User: The target is 3-phospho-D-glycerate guanylyltransferase from Sphingomonadaceae.

Target sequence: MRCWIVIPVKAPQLCKTRLSPVLGEDERQKLVATMLRQTVSAAQAVAGREQVLLLGPSRHGLAEDIPLLTDPGRGLNVALISARDAAIGEGVDRLLILSADLPLIEPDDVTALLNLPRDGIAVAPDHAGTGTNALLLPLPGAAEFRFHYGEGSFAAHEAEAERLGLPFRSVQRPGLELDIDRPEELALWRRG

Starting minibinder: SPGYPGETEADDAARFARMRARIYPVMMRYKRQKAEKAGIASEEEMAQLFADAMRQIIEIFFEN

Predicted starting complex, target first:
């Protein structure tokens, strides 16, 4: 029984550009790097080191010993199709897509996801309840799952589970719920 | 050990645990205030609650 935990990444200089009104470039890069290290650390505490993979265009100075799935630059949803297909080809039977934007993530959050029943799809929504901060897929049962990362992804991913006839579970945990990702709401940050 | 900033994996785990312990109460206060004001407060007021929480969390990141 094999699981992959896939953590999507962008080039460090492109990360969190929506925070540029409130944070300088060095501050954004430090924030992104710290959250990425925290996410990788939490995942590796639960899964084997070879089971935690980055998904991105290149390593861009990230740790060289973490496996990298190459993103060809055609958007996250396209890259995730390639990652899922690679996982199936390797005999992986559970795929966890895990955001790096989660300041409260800890190993117990990853354990809770991987302890869910193996027959279905699980999503951890963001704090607004509309996005996807973690997505767990049974393989090969979800081989035709359509990734809908973007606005309204929680509802879209629920609909995909229904289309495939797979059980769907929502997971609510503090470490999976809070993300640092809303620049329009952060525009009010300087007021107070 | 991975090639991350910091001195050791154990130091990083301890650092992250301290950061989470400071962040968690901020998030829980935000969630409580959000629930109390749901359907009552304006969109701008709700956005300010979130922004205040995020400011505190970001400050914790830069203090560690």
């Amino acid at each position: 029984m094999r699981c992959w935990i896939v953590i999507p990444v962008k080039a460090p200089q492109l990360c969190k550009t929506r925070l540029s009104p409130v944070l300088g470039e060095d501050e954004r890069q430090k924030l992104v790097a710290t959250m990425l290290r925290q996410t990788v650390s939490a995942a590796q505490a639960v899964a084997g080191r070879e089971q935690v993979l980055l998904l991105g265009p290149s390593r861009h100075g990230l740790a060289e010993d973490i496996p990298l799935l190459t993103d060809p630059g055609r958007g996250l949803n396209v890259a995730l199709i390639s990652a899922r297909d690679a996982a199936i080809g390797e005999g992986v039977d559970r795929l966890l897509i895990l955001s790096a934007d989660l300041p409260l993530i800890e190993p117990d959050d990853v354990t809770a996801l991987l302890n869910l029943p193996r027959d279905g799809i699980a999503v951890a929504p963001d704090h607004a309840g509309t996005g996807t901060n973690a997505l767990l897929l049974p393989l090969p049962g979800a081989a035709e799952f359509r990734f809908h990362y973007g606005e309204g992804s929680f509802a879209a991913h629920e609909a995909e589970a229904e289309r495939l006839g797979l059980p769907f579970r929502s997971v609510q945990r503090p470490g999976l719920e809070l993300d640092i990702d809303r620049p329009e709401e952060l525009a009010l940050w300087r007021r107070g | 050990s991975p090639g991350y900033p910091g001195e050791t994996e154990a130091d990083d785990a301890a650092r992250f645990a301290r950061m989470r312990a400071r962040i968690y109460p901020v998030m829980m206060r935000y969630k409580r205030q959000k629930a109390e004001k749901a359907g009552i407060a304006s969109e701008e007021e709700m956005a300010q609650l979130f922004a205040d929480a995020m400011r505190q969390i970001i400050e914790i990141f830069f203090e560690n």

Reply: All structures and outcomes here are computational predictions, not measurements.

User: Were the binder to carry I23P, how would it fare against the starting template?

Reply: Likely far worse. Binder Ile23 rests against target Leu104, and the proline variant has no reliable pose. Proline probably disrupts the first helix, where this position sits.

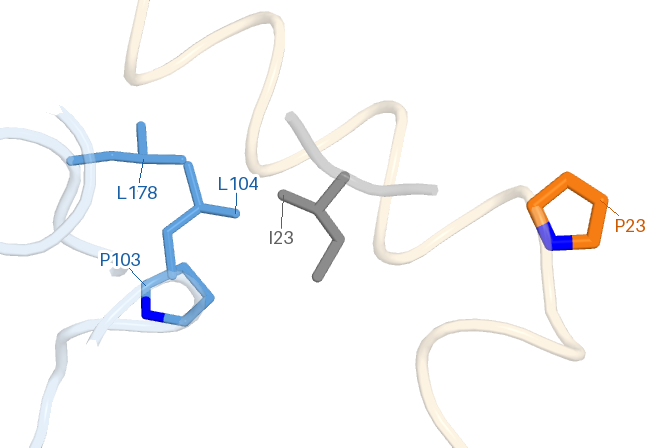
I23P overlaid on the earlier pose near target Leu104, with the old side chain gray, the new orange and target residues blue. These views use one predicted model apiece and draw its polar contacts as dashes; the text follows the consensus of the predictions, so the two can differ.

User: Which binds more tightly, the F50Q variant or the template?

Reply: Neither; they are predicted to be equivalent. Phe50, in the binder's second helix, lies against target His127, Arg182 and Glu185. Glutamine only grazes His127, so the ring's packing seems dispensable.

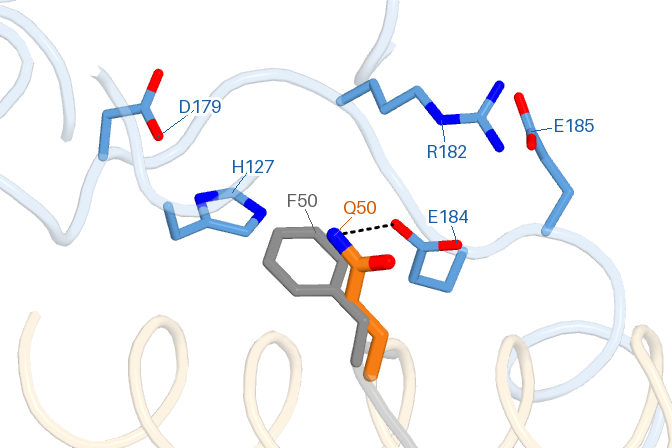
F50Q beside target His127, Arg182 and Glu185.

User: Is E44V with R55K harmful or helpful?

Reply: Roughly neutral, by prediction. In the second helix, valine drops Glu44's faint contacts with target Leu188 and Arg191. Lysine keeps Arg55's positive charge and its contact with target Trp189, though not with Gly192.

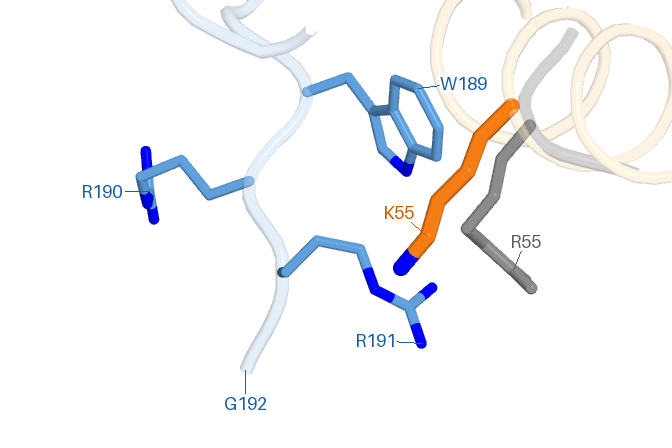
R55K beside target Trp189 and Gly192.

User: I only have budget for variants that improve binding. Does F16Y with Y30G qualify?

Reply: It doesn't; predicted binding falls sharply. In the first helix, Phe16 covers target Arg37, Gln38 and Ser41, while binder Tyr30 brushes target His127. The variant cannot be placed with confidence. Glycine may loosen the helix, or the added hydroxyl may fit poorly; this trial cannot separate them.

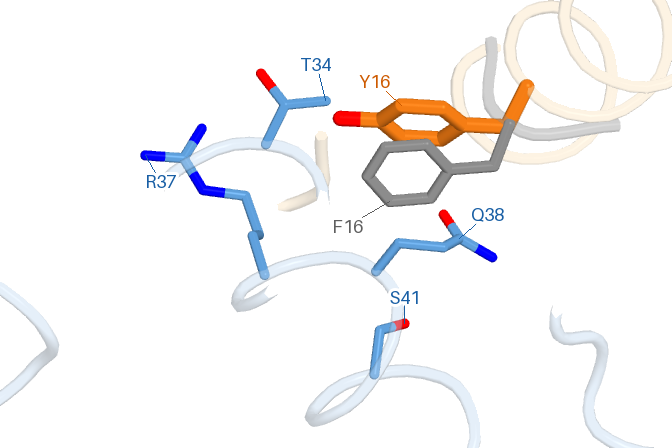
F16Y beside target Arg37, Gln38 and Ser41.

User: Will M27F let the binder engage the target more strongly?

Reply: Yes, far more strongly in the predictions, and this becomes the template. Met27, in the first helix, meets target Leu104, Pro174, Glu177 and Leu178. Phenylalanine keeps these and reaches His127, its broad, rigid ring plausibly filling this largely nonpolar patch better. Elsewhere, binder Met19 gains target Thr34, while binder Tyr4 leaves target Arg37.

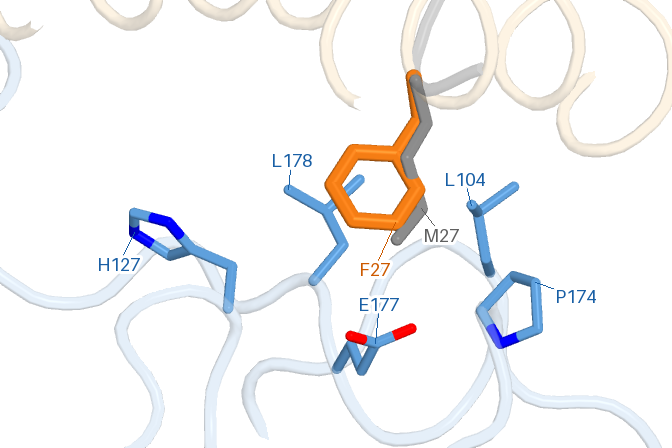
M27F among target Leu104, His127, Pro174, Glu177 and Leu178.

User: How would adding F50Y fare against this template?

Reply: Likely on par. Binder Phe50 now touches target His127 and Glu185. Tyrosine also reaches Arg182, with no evident benefit on this polar surface.

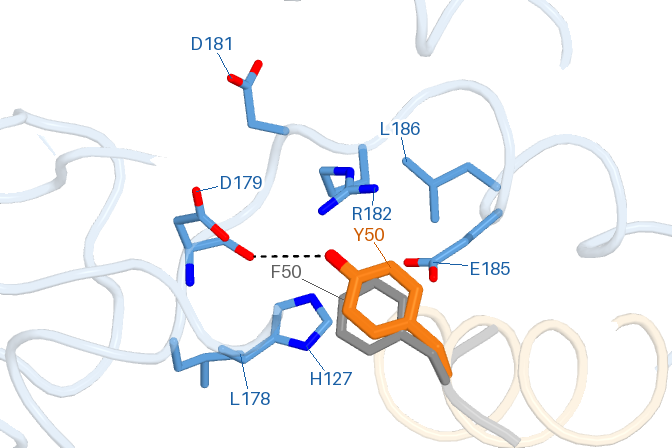
F50Y beside target His127, Arg182 and Glu185.

User: Compare F50Q on this background with the template: which binds more tightly?

Reply: They look equivalent in the models. Glutamine keeps the ring's contacts with target His127 and Glu185 and hydrogen-bonds to both. Those bonds may merely replace ones to water.

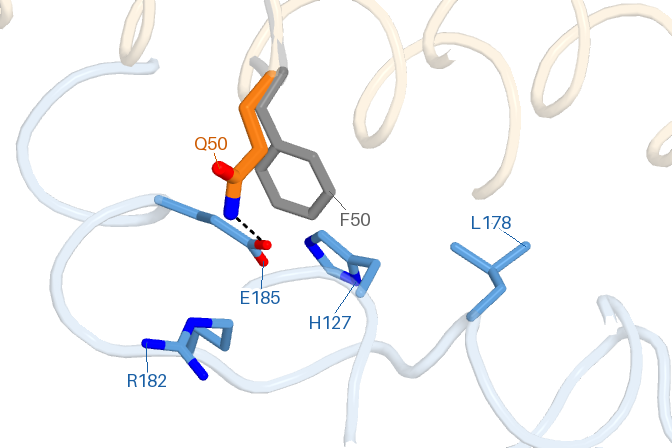
F50Q beside target His127 and Glu185.

User: Does F61I with F62L harm or help the complex?

Reply: It is predicted to help, and both mutations join the template. At the end of the second helix, Ile61 keeps phenylalanine's contacts with target Leu31, Thr34, Met35 and Pro103. Binder Leu62 trades target Leu23 for Leu31, retains Glu27 and Lys30, and adds a backbone hydrogen bond to Lys30.

Elsewhere, binder Arg20 gains a hydrogen bond to target Gln38, binder Met54 shifts from target Ile180 to Leu178, and binder Phe27 loses target His127. Smaller nonpolar side chains may seat the helix better, but neither mutation can be credited alone.

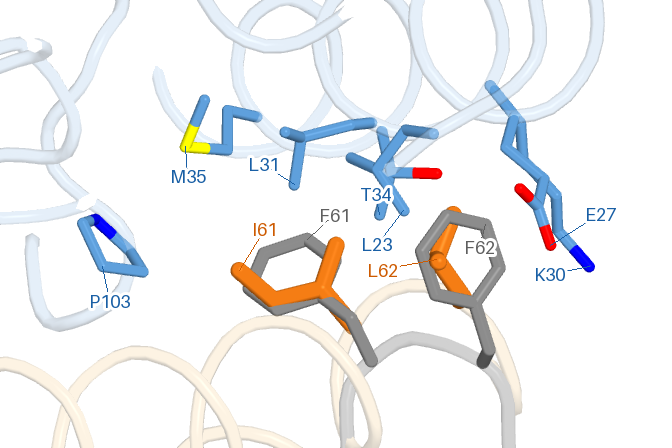
F61I and F62L near target Glu27, Lys30, Leu31, Thr34 and Met35.

User: Does F50Y now earn a place in a budget reserved for improvements?

Reply: It doesn't; predicted binding is flat. Tyrosine again adds target Arg182 to His127 and Glu185. Binder Phe27 and Tyr30 also settle against His127, without apparent gain.

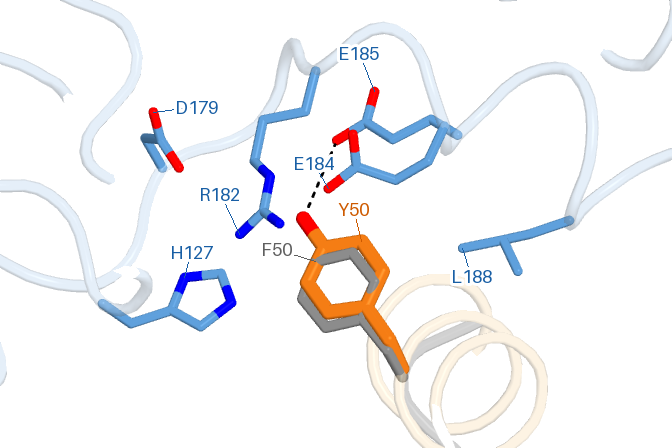
F50Y near target His127, Arg182 and Glu185.

User: Will F27I with I61E strengthen engagement?

Reply: No, modelled binding is far weaker, and the pose changes. Binder Ile27 touches target Pro103 and Leu104, losing the ring's contacts with Pro174, Glu177 and Leu178. Binder Glu61 keeps target Thr34 and hydrogen-bonds to Gln38, but leaves Leu31, Met35 and Pro103. Both losing the ring and bringing charge to a nonpolar patch could contribute.

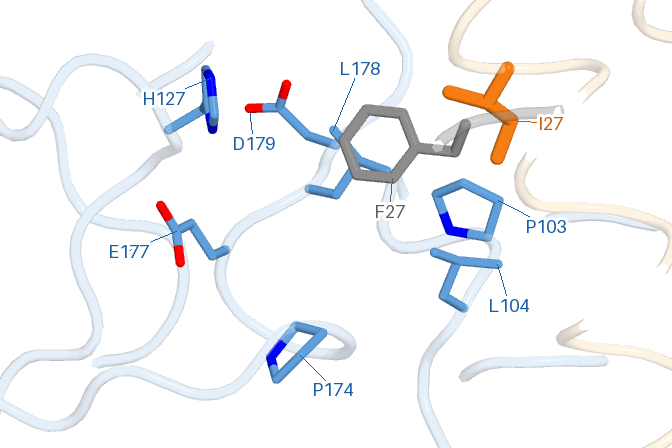
F27I near target Pro103, Leu104, Pro174 and Leu178.

User: Were the binder to carry E59R, how would it fare?

Reply: Likely level with the template. Glu59, in the second helix, only skims target Trp189, and arginine makes no lasting contact, which may be why reversing the charge matters little.

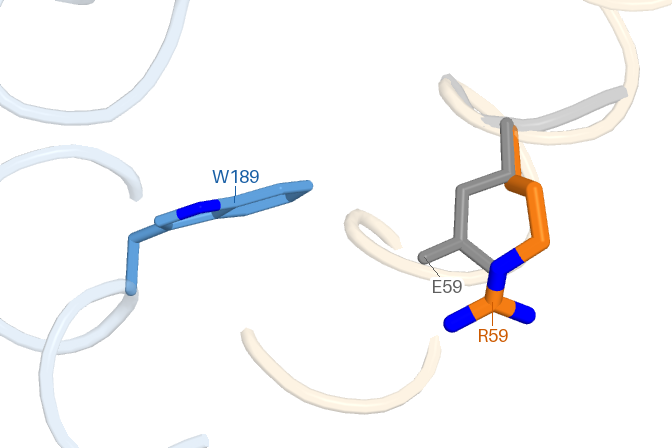
E59R near target Trp189.

User: Which binds more tightly, F27Y with E59N or the template?

Reply: Neither is expected to lead. Binder Tyr27 preserves phenylalanine's packing and adds a hydrogen bond to target Glu177, while binder Asn59 loses the faint touch on target Trp189. Either ring appears to suit position 27.

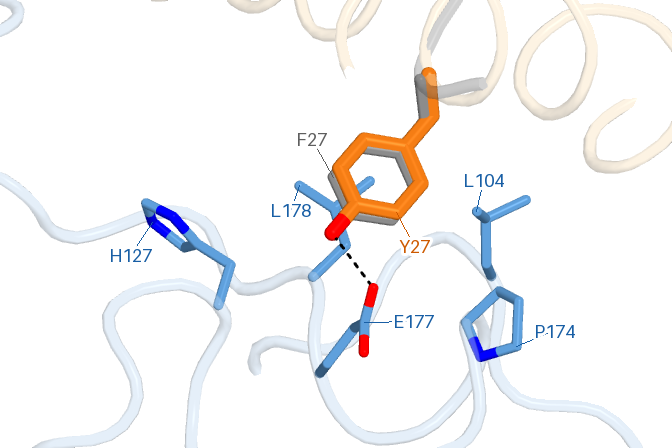
F27Y among target Leu104, Pro174, Glu177 and Leu178.

User: Is I58D harmful or helpful?

Reply: Very harmful, by prediction. Ile58, in the second helix, nestles among target Leu23, Leu31, Ile180 and Trp189. With aspartate no dependable pose emerges, probably because burying a charge in that hydrophobic cluster is costly.

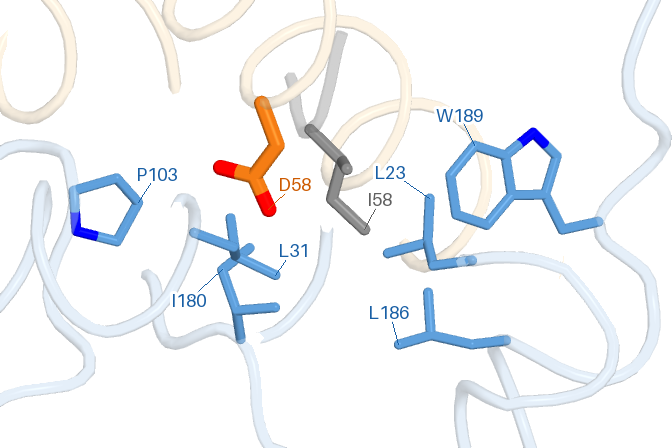
I58D overlaid on the earlier pose among target Leu23, Leu31, Ile180 and Trp189.

User: Does I23F with I57W qualify for my budget?

Reply: It doesn't; computed binding drops steeply. Binder Phe23 keeps target Leu104 and adds Leu178, while Trp57, in the second helix, exchanges target Leu178 for Pro103 and Ile180. Binder Arg20 loses its hydrogen bond to target Gln38, and binder Tyr24 leaves target Leu104. Extra bulk at either position may disturb the surrounding fit.

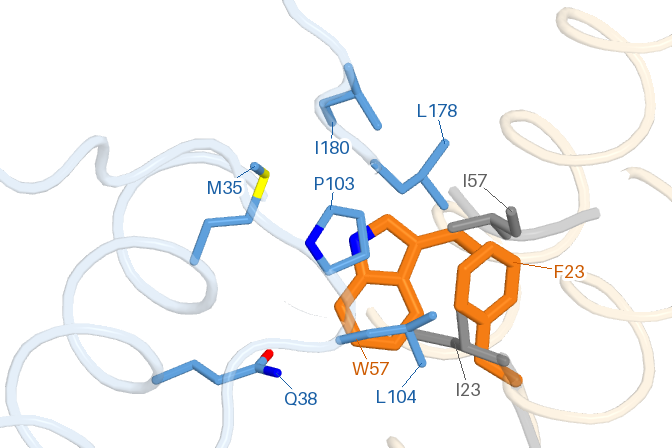
I57W and I23F near target Pro103, Leu104, Leu178 and Ile180.

User: Will I23V make the binder hold on more strongly?

Reply: No, about as strongly in the predictions. Valine retains isoleucine's contact with target Leu104, so a slightly smaller branched side chain seems sufficient.

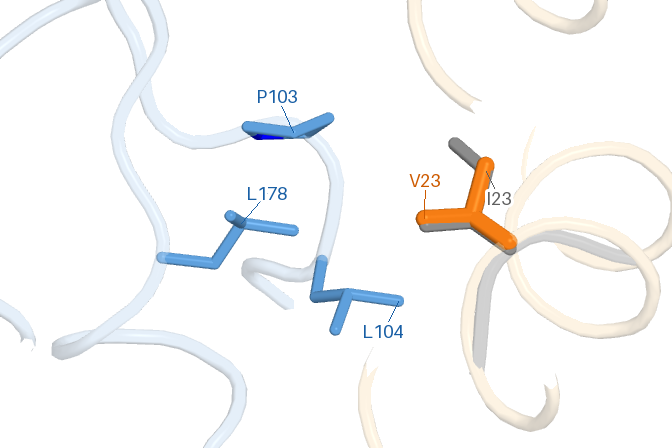
I23V beside target Pro103, Leu104 and Leu178.

User: How would a binder carrying A41G and F50Y fare?

Reply: Likely on par with the template. Binder position 41 lies in a loop, with no persistent target contact either way. Binder Tyr50 keeps target Glu185 but loses His127, which binder Phe27 picks up.

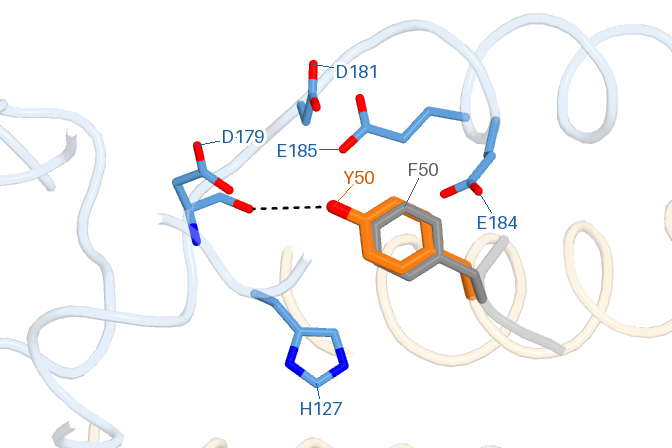
F50Y near target His127 and Glu185.

User: Compare F16W plus F50K with the template: which binds more tightly?

Reply: Neither, as modelled. Binder Trp16 covers target Arg37, Gln38 and Ser41 as phenylalanine does. Binder Lys50 makes only glancing contact with target His127 and Glu185, again suggesting that the ring there adds little.

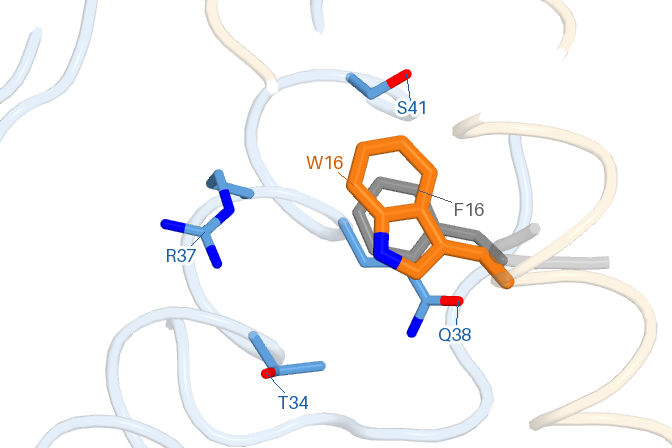
F16W beside target Arg37, Gln38 and Ser41.

User: Is R20E with K31M helpful or harmful?

Reply: The prediction is severe harm. In the first helix, Arg20 hydrogen-bonds to target Gln38 and lies against Leu104 and Glu106, while binder Lys31 forms a salt bridge with target Glu177. The variant has no trustworthy pose. Glutamate may repel Glu106, and methionine cannot form the bridge, but their separate effects are unknown.

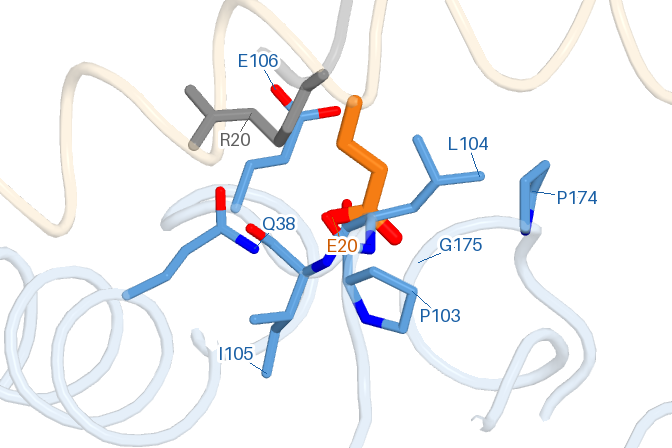
R20E overlaid on the earlier pose near target Gln38, Leu104 and Glu106.

User: Which design ranks best, and what does this target want?

Reply: The best carries M27F, F61I and F62L. It has a confidently modelled interface and is predicted to bind far better than the start.

Its sequence: SPGYPGETEADDAARFARMRARIYPVFMRYKRQKAEKAGIASEEEMAQLFADAMRQIIEIILEN

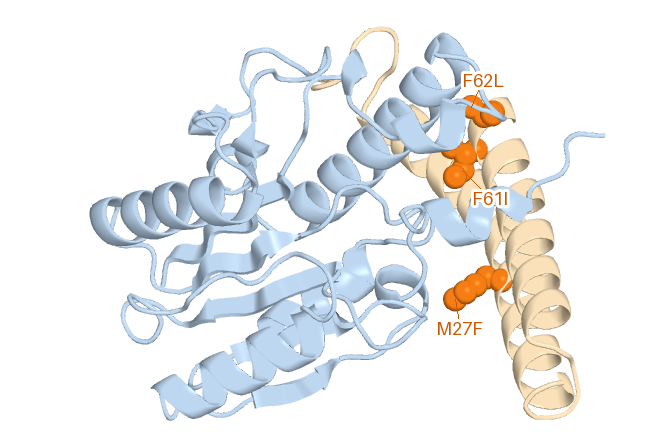
The final complex, with the target pale blue, the binder pale orange and side chains differing from the start as orange spheres.

The predictions favor a nonpolar face spanning both binder helices. The clearest preference is an aromatic ring at 27, phenylalanine or tyrosine, against target Leu104, Pro174 and Leu178. Around target Leu31, they favor hydrophobic Ile58 on the binder, with Ile61 and Leu62 together preferred over paired phenylalanines. Binder position 23 suits isoleucine or valine, and 16 accepts phenylalanine or tryptophan. Binder Arg20 and Lys31 seem worth keeping as positive charges near target Glu106 and Glu177, whereas binder positions 50 and 59 tolerate changes without gain.

They disfavor proline at 23 and aspartate at 58. On the less certain evidence of paired mutations, they also argue against glycine at 30, added bulk at 23 and 57, and negative charge at 20 or 61.